# Nanobody mutations at the interface with ribosomal protein uL23

The starting design is a 119-residue nanobody (VHH) that the modelling cannot place reliably on its target, the large ribosomal subunit protein uL23 from Verrucomicrobiota. All structures and effects described here are predictions, and none rests on a binding measurement.

Target sequence: MNEPFDHLQTVLLTEKATLLSEKENQYVFRVAPRANKLEIKRAVEVLFKKTVVNVNTANFAGKKKRERTASFGRRANWKKAIVTLKEGEKLDLV

Starting design: QVQLVESGGGLVQPGGSLRLSCAASGFTSINGYMYWVRQAPGKGPEWLSHMRLRTGEVKYTDSVKGRFTISRDNAKNTLYLQMNSLKPDDTAVYYCVALVRGYYLRVYWGQGTQVTVSS

Co-folded model of the target and the binder:
């Protein structure tokens, strides 16, 4: 049973994502690795009350954490979602 | 580190009431919004209500307007949803969501609390 909101565990708008939003009406989200495009689309539409026309995703491996001793831990994998809104719509980020 | 913990869900008969709580920790910004959202079995997620943290301004979706009331206790950093006149169609997992503006815009989700309205 899939639960749509556990897919948007943390959503960040980075400095690079801000530049994309200004030029291409695209917003970058960090999502759970198991999230699919439809779930991401619905979550963004519900939370921000906007129209999503496209979602692209890419998986990323967690970065290797180099520390003082035998620590070898890896951060969890994550998925990047690039969400495109309908022309003329923008996220209300203020 | 921000955490949102919902509570107050349960089983209730039609016409009954419940108050959901969302305890927030690690969160002190006044720039942002807090939301209540639900998801019923087999359906997409539904926005119910939100509060703008700076002003206290609230809004509701039409299906809950007049029955549900969002409020916040700033001293306890807790968001509430008072749910009255509950119907079987209100059966869902209820989530608390915080949208916090800082150097980055961040979205935080609670784990959800189950509400079941059944006779």
């Amino acid at each position: 049973m899939n639960e749509p909101f556990d897919h948007l565990q943390t959503v960040l708008l980075t400095e690079k994502a801000t530049l994309l939003s200004e030029k291409e009406n695209q917003y970058v989200f960090r999502v759970a690795p198991r999230a699919n495009k439809l779930e991401i689309k619905r979550a963004v539409e519900v939370l921000f009350k906007k129209t999503v026309v496209n979602v692209n995703t890419a998986n990323f491996a967690g970065k290797k954490k180099r520390e003082r001793t035998a620590s070898f831990g890896r951060r969890a994998n994550w998925k990047k979602a690039i969400v495109t809104l309908k022309e003329g719509e923008k996220l209300d980020l203020v | 580190q921000v955490q949102l913990v919902e509570s107050g869900g349960g089983l209730v008969q039609p016409g009954g009431s419940l108050r959901l709580s969302c305890a927030a920790s690690g969160f002190t910004s006044i720039n942002g919004y807090m939301y209540w959202v639900r998801q019923a079995p087999g359906k997409g997620p539904e926005w119910l209500s939100h509060m703008r943290l700076r002003t206290g301004e609230v809004k509701y979706t039409d299906s809950v307007k007049g029955r549900f009331t969002i409020s916040r206790d700033n001293a306890k950093n807790t968001l509430y949803l008072q749910m009255n006149s509950l119907k079987p169609d209100d059966t869902a997992v209820y989530y608390c969501v915080a949208l916090v503006r800082g150097y980055y815009l961040r979205v935080y989700w609670g784990q959800g609390t189950q509400v079941t309205v059944s006779s």

Residues are numbered sequentially along each chain, rather than by an antibody scheme. Each step mutates the best design so far, called the parent, and its mutations are discarded unless a new parent is named.

## The three CDR loops

Step 1 combines I30E in CDR1 with R54A in CDR2. Neither original residue has assignable contacts, since the parent lacks a reliable pose. The variant's predicted binding is on par with that of the parent. Its position also remains uncertain, so the step says little about either site.

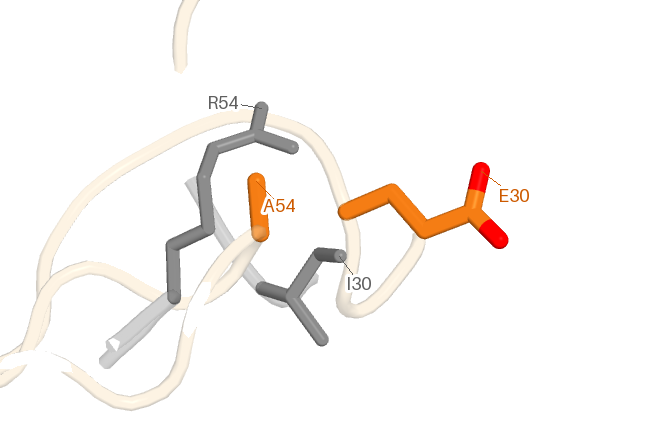
I30E and R54A, with old side chains in gray and new ones in orange; target residues, blue in the close-ups, are too distant to appear here. The close-ups each come from a single predicted structure, whose polar contacts are dashed; some don't hold up in repeat predictions, and the text doesn't count them.

Step 2 evaluates Y33I in CDR1 and Y104D in CDR3, replacing tyrosines that likewise have no defined partners. This binder is predicted to bind far more strongly and becomes the parent. It adopts a defined pose, with Ile33 against target Val94 and Asp104 against target Thr10. Smaller side chains may let the loops approach the target, although either mutation could be responsible.

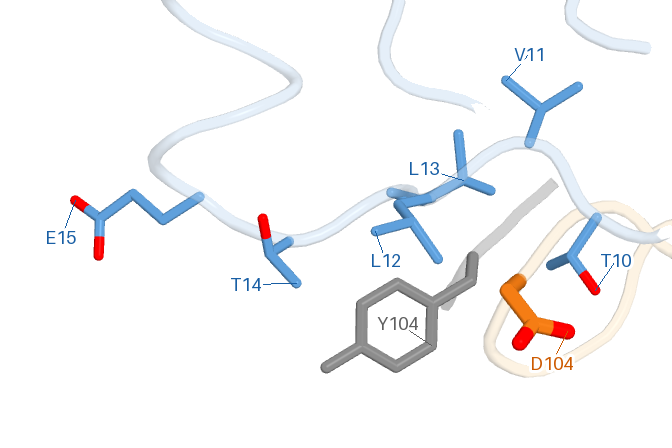
Y104D beside target residues Thr10 through Glu15.

## CDR3 and its neighbours along the target strand

Step 3 introduces Y103R and D104Y. In the parent, Tyr103 grazes target Leu13 and Asp104 rests on target Thr10. Together, the mutations greatly impair predicted binding. Tyr104 still reaches Thr10, but Arg103 finds no stable partner and binder Arg101 loses Leu13. The result is consistent with Asp104 contributing to the earlier gain, though Y103R prevents a clean test.

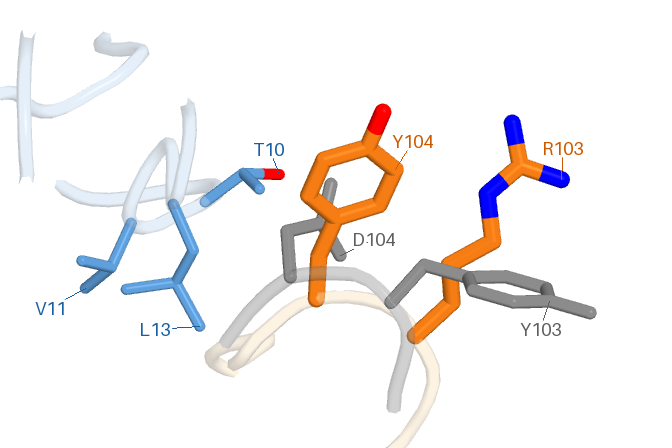
D104Y and Y103R with target Thr10, Val11 and Leu13.

Step 4 pairs R101Y with L105S. Arg101 lies against target Leu13 and Val94 and hydrogen-bonds to the backbone of Leu93. Leu105 pairs backbone to backbone with target Val11, while its side chain touches Val11, Leu93 and Val94. Predicted binding of the variant is much weaker than the parent's, and no reliable pose remains. Serine probably cannot cover this hydrophobic patch, and tyrosine cannot reproduce arginine's flexible reach.

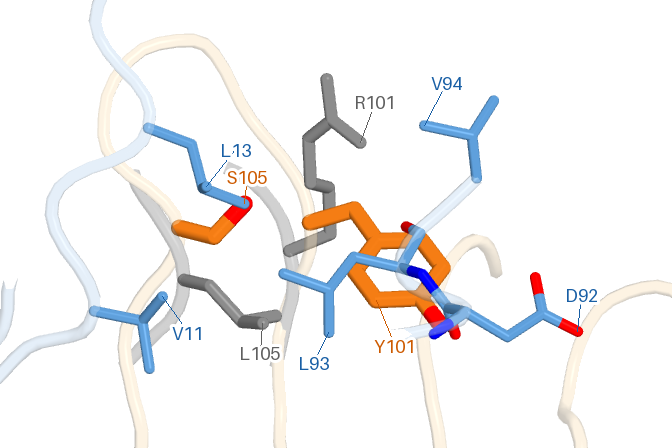
L105S and R101Y with target Val11, Leu13, Asp92, Leu93 and Val94.

Step 5 tests D104N and L105F, changing the aspartate on target Thr10 and the leucine among target Val11, Leu93 and Val94. This binder is expected to bind far more weakly. Asn104 adds contact with target Leu12 and a hydrogen bond to the Leu13 backbone, while Phe105 keeps the backbone pairing but trades Val94 for Leu13. Binder Ile33 loses Val94, and binder Arg101 loses both Leu13 and its bond to Leu93. The larger ring may displace its neighbours, outweighing any local gains.

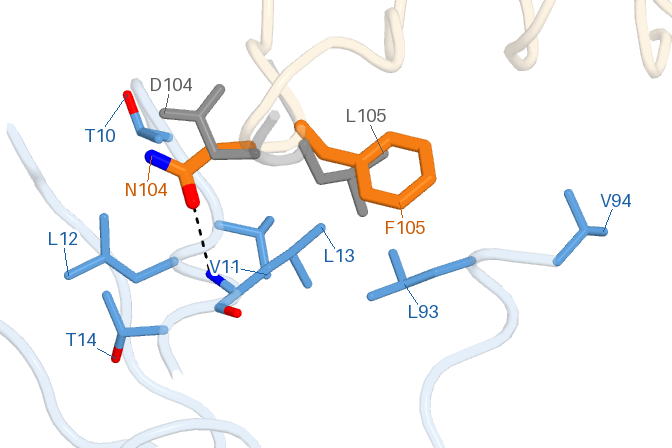
L105F and D104N with target Thr10 through Thr14, Leu93 and Val94.

Step 6 introduces Y35L and D104W, where Tyr35 contacts target Leu47 and Asp104 contacts target Thr10. The pair sharply reduces predicted binding. Leu35 retains Leu47, but the pose shifts and Trp104 only brushes target Thr14. Despite new contacts elsewhere, binder Ile33 loses target Val94, and framework Val37 and Tyr95 lose target Phe5 and Pro4, respectively. Tryptophan may be too bulky for the original arrangement.

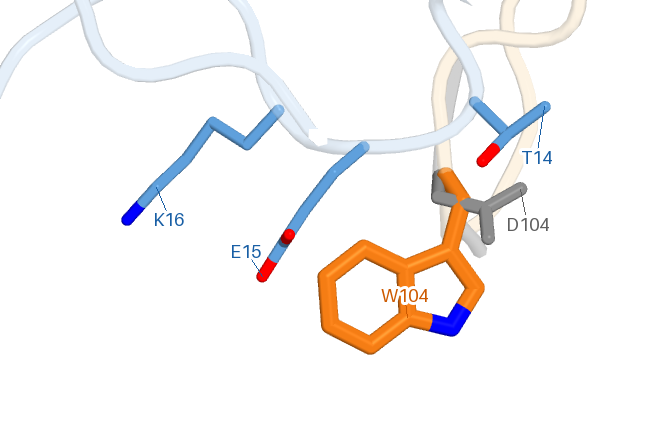
D104W near target Thr14, Glu15 and Lys16, with the parent laid onto the new pose.

Step 7 combines R52I with D104V. Arg52 in CDR2 forms a salt bridge with target Asp92, and Asp104 sits on target Thr10. The variant's computed binding falls far below the parent's, and it cannot be placed with confidence. Both mutations replace charged groups with branched hydrocarbons. Loss of the salt bridge is a plausible cause, but it cannot be separated from the change at 104.

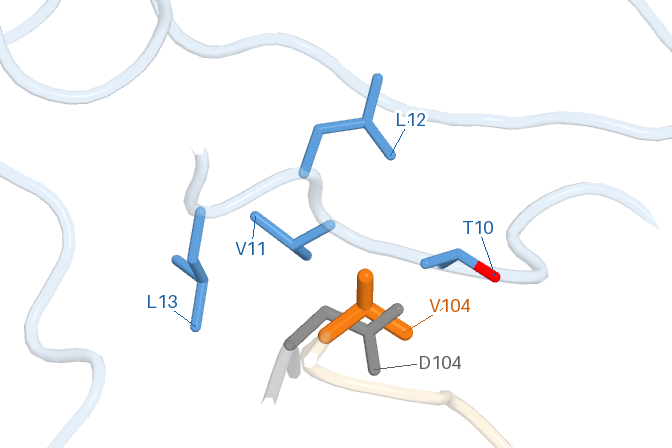
D104V with target Thr10, Val11, Leu12 and Leu13.

Step 8 evaluates R101L and V107L. Arg101 spans target Leu13, Leu93 and Val94, while Val107 touches target Leu8, Gln9 and Leu47 and pairs with the Gln9 backbone. This binder is predicted to bind much more weakly. Leu107 preserves the valine's contacts, but Leu101 keeps only Val94, which binder Ile33 no longer touches. The pattern points toward position 101, where leucine lacks arginine's length and side-chain hydrogen-bond donors.

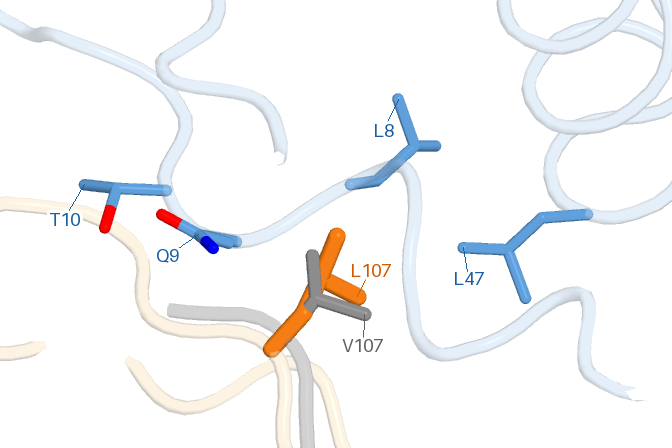
V107L with target Leu8, Gln9, Thr10 and Leu47.

## The target's C-terminal residues and the adjoining strand

Step 9 introduces G32D and R52K. Gly32 lightly touches target Val94, and Arg52 pairs with target Asp92. These mutations severely impair predicted binding and leave the pose undefined. Lysine keeps the positive charge but may miss the geometry of arginine's guanidinium group. Alternatively, Asp32 may be repelled by the acidic end of the target chain.

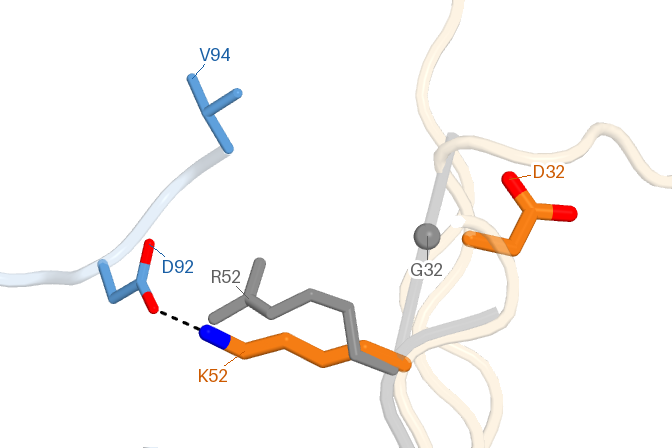
R52K and G32D with target Asp92 and Val94.

Step 10 pairs N31Q with G32A, at CDR1 positions that only skim target Val94. The variant's predicted binding is stronger than the parent's, and it becomes the new parent. Both new residues remain in marginal contact with Val94, and binder Trp109 loses its contact with target Asp6. The contacts do not explain the gain, though alanine may restrain the loop more than glycine does.

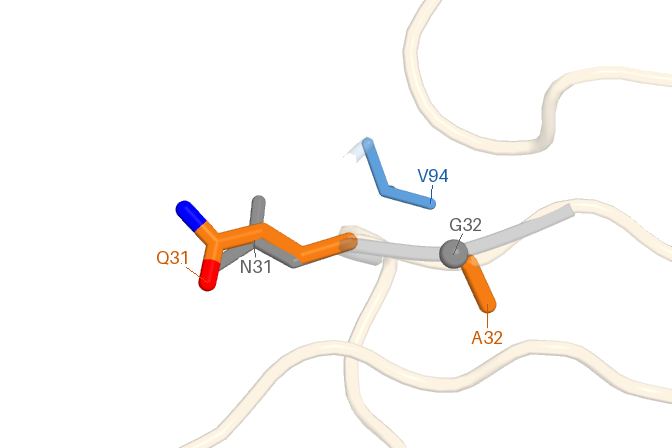
N31Q and G32A beside target Val94.

Step 11 tests R52T and V107Q, replacing the salt-bridge partner of target Asp92 and the valine against target Leu8, Gln9 and Leu47. This binder is expected to bind far more weakly, and it has no dependable pose. Threonine cannot form the salt bridge, while glutamine brings a polar amide to a largely hydrophobic site. Either could account for the loss.

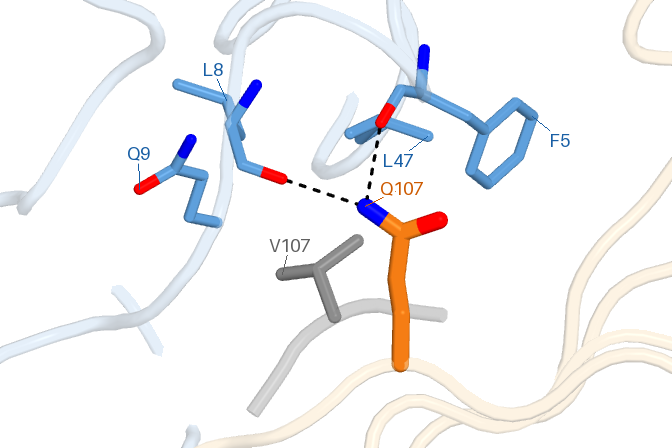
V107Q with target Phe5, Leu8, Gln9 and Leu47.

Step 12 introduces Q31L and L105F. Gln31 grazes target Val94, and Leu105 contacts target Val11, Leu93 and Val94. The combination greatly weakens predicted binding. Leu31 makes no lasting contact, whereas Phe105 keeps the leucine's partners and adds target Leu13. However, binder Ile33 and Leu99 lose Val94, and binder Arg101 loses Leu13. The resemblance to step 5 strengthens the inference that phenylalanine crowds out neighbouring side chains.

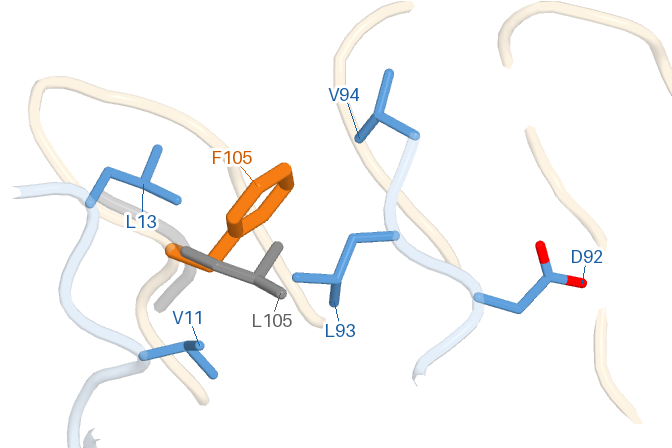
L105F with target Val11, Leu13, Asp92, Leu93 and Val94.

Step 13 combines Y35H with R106E. Tyr35 lies against target Leu47, and Arg106 against target Thr10. The variant's computed binding exceeds the parent's, so both mutations are carried forward in a new parent. His35 retains Leu47, and Glu106 both touches Thr10 and hydrogen-bonds to it. Binder Leu99 loses target Val94, and binder Val107 loses Leu47. A carboxylate is a good acceptor for a threonine hydroxyl, which may explain the gain, although the smaller ring at 35 could also contribute.

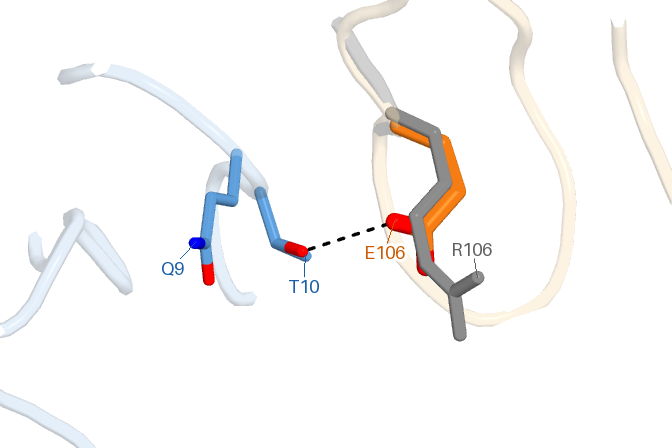
R106E with target Gln9 and Thr10.

Step 14 evaluates I33P and R52D, altering the isoleucine on target Val94 and the arginine paired with target Asp92. This binder is predicted to bind much more weakly. Neither new residue holds a steady contact. Binder Arg101 and Leu105 also lose Val94, and binder Leu99 loses target Phe48. Asp52 probably repels Asp92, and proline may distort CDR1.

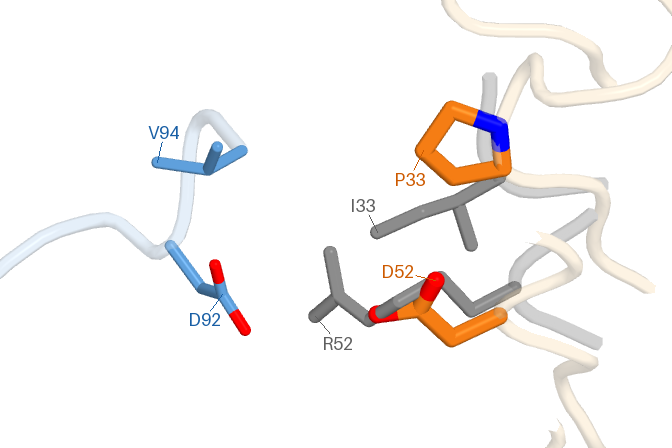
R52D and I33P with target Asp92 and Val94.

## The hydrophobic patch and its polar edges

Step 15 introduces L99F and L105I. Leu99 contacts Leu47 and Phe48 on the target helix, while Leu105 covers target Val11, Leu93 and Val94. These mutations impair predicted binding. Phe99 keeps both helix contacts, and Ile105 keeps the backbone pairing but exchanges Val94 for target Leu13. Binder Trp109 gains Leu47 as His35 loses it. Both replacements are hydrophobic, so shape is the likely difficulty.

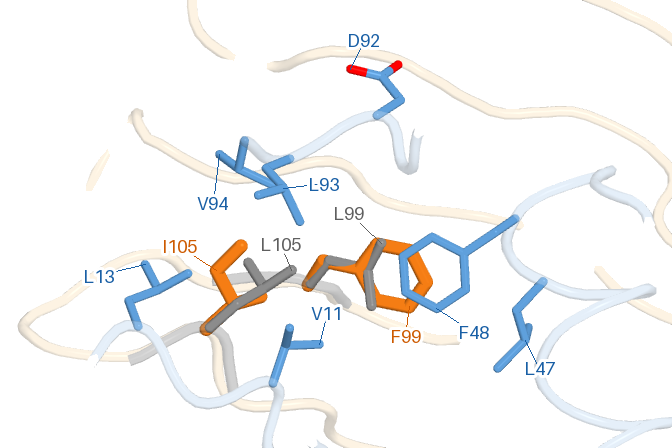
L105I and L99F with target Val11, Leu13, Leu47, Phe48 and Asp92 through Val94.

Step 16 pairs I33R with R101Q. Ile33 rests on target Val94, and Arg101 contacts target Leu13 and Val94 while bonding to the Leu93 backbone. The variant's predicted binding is weaker than the parent's. Arg33 hydrogen-bonds to the backbone of target Asp92 and Leu93, but Gln101 retains only Val94, and binder Leu105 loses Leu93 and Val94. The new hydrogen bonds apparently do not make up for the lost packing.

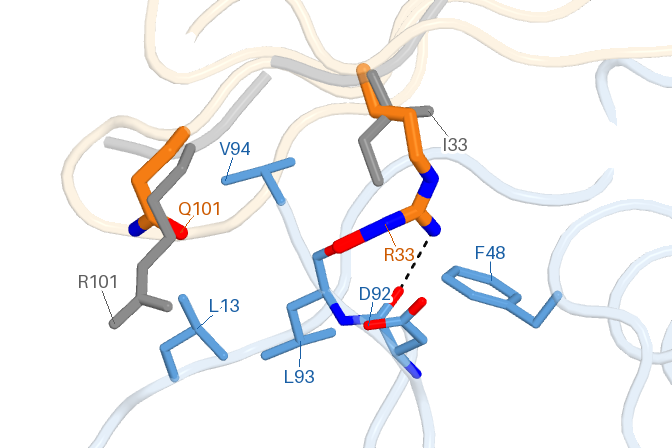
I33R and R101Q with target Leu13, Phe48, Asp92, Leu93 and Val94.

Step 17 tests H35W and Y103F. His35 contacts target Leu47, and Tyr103 only brushes target Leu13. This binder is expected to bind far more weakly. Phe103 remains peripheral, while Trp35 keeps Leu47, bonds to its backbone and reaches target Phe48. Binder Leu105 trades target Val94 for Leu13, binder Arg101 loses its bond to target Leu93, and framework Pro45 loses target Val46. The large indole may wedge nearby surfaces apart.

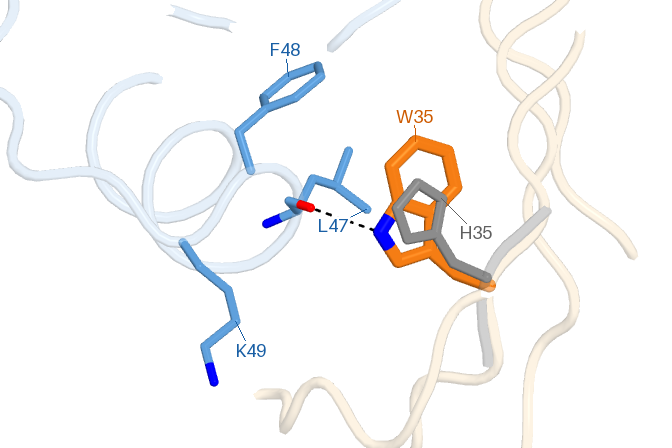
H35W with target Leu47, Phe48 and Lys49.

Step 18 introduces D104M and E106H. In this parent, Asp104 touches target Thr10 and Leu12 and hydrogen-bonds to the Leu13 backbone, while Glu106 bonds to Thr10. The mutations sharply reduce predicted binding. Met104 keeps only Leu12, His106 touches Thr10 without the hydrogen bond, and framework Gln39 loses target Pro4. Removing the carboxylates probably costs the polar anchoring along this edge.

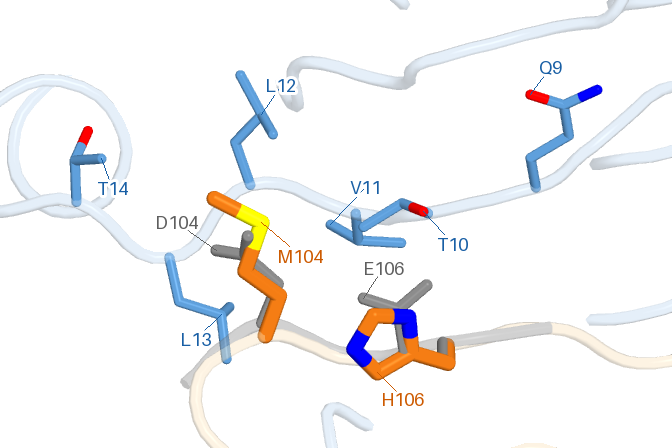
D104M and E106H with target residues Gln9 through Thr14.

Step 19 combines L105K with E106Q, changing the leucine on target Val11, Leu93 and Val94 and the glutamate bonded to target Thr10. The variant's computed binding is far weaker than the parent's. The pose shifts, leaving Lys105 against target Gln9 without the Val11 backbone pairing, and Gln106 just grazing Val11, Leu13 and Leu93. Framework Gln39 and Tyr95 lose target Pro4, and binder Arg101 loses Leu13. The cost of burying lysine's charge in a hydrophobic patch may drive the rearrangement.

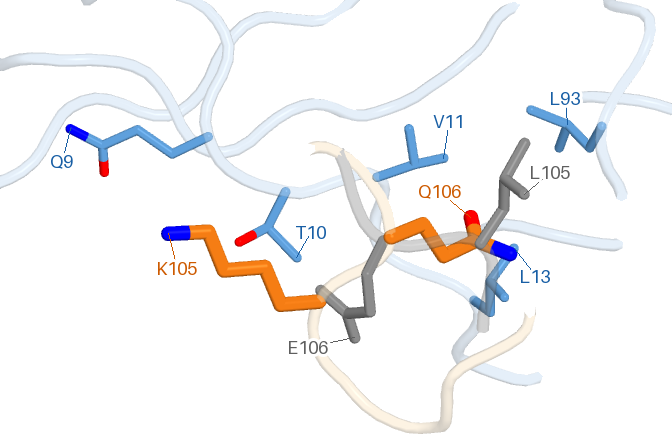
L105K and E106Q with target Gln9, Thr10, Val11, Leu13 and Leu93, with the parent laid onto the new pose.

## The complete interface

The best design is the step 13 variant, carrying N31Q, G32A, Y33I, Y35H, Y104D and R106E. It has a confidently modelled interface and is predicted to bind far more strongly than the starting design.

Final design: QVQLVESGGGLVQPGGSLRLSCAASGFTSIQAIMHWVRQAPGKGPEWLSHMRLRTGEVKYTDSVKGRFTISRDNAKNTLYLQMNSLKPDDTAVYYCVALVRGYDLEVYWGQGTQVTVSS

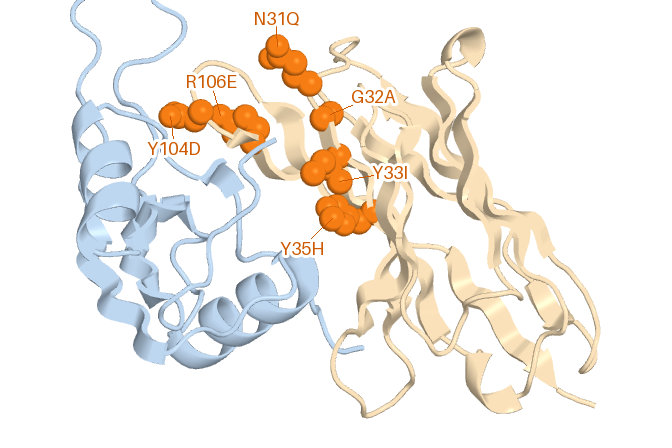
The final complex, with the target in pale blue, the binder in pale orange and side chains that differ from the start as orange spheres.

The predictions favor a CDR3 that runs along the target strand, with binder Leu105 and Val107 pairing with the backbones of target Val11 and Gln9. Leucine at 105 also covers target Val11, Leu93 and Val94, and valine at 107 meets target Leu8. Between and beside them, acidic residues are preferred: Glu106 bonds to target Thr10, and Asp104 to the target Leu13 backbone.

At the target's C-terminal end, the predictions favor binder Arg52 opposite Asp92, binder Arg101 reaching from Leu13 to the Leu93 backbone, and binder Ile33 on Val94. Glutamine and alanine at binder positions 31 and 32 are favored together, for reasons the contacts leave unclear. Target Leu47 and Phe48 suit moderately sized side chains, supplied by binder His35, Val97 and Leu99. The framework completes the surface, with Val37, Gln39, Pro45, Tyr95 and Trp109 around target Pro4 and Phe5, and Trp47 against target Val46 and Lys49.

Because every step changes two residues, these individual preferences remain inferences. The predictions argue against replacing either interface arginine, giving up the acidic pair, putting polar side chains at binder positions 105 or 107, or adding bulk at 35, 99, 104 or 105. They favor side chains that fit alongside their neighbours over larger ones that gain a contact by displacing others.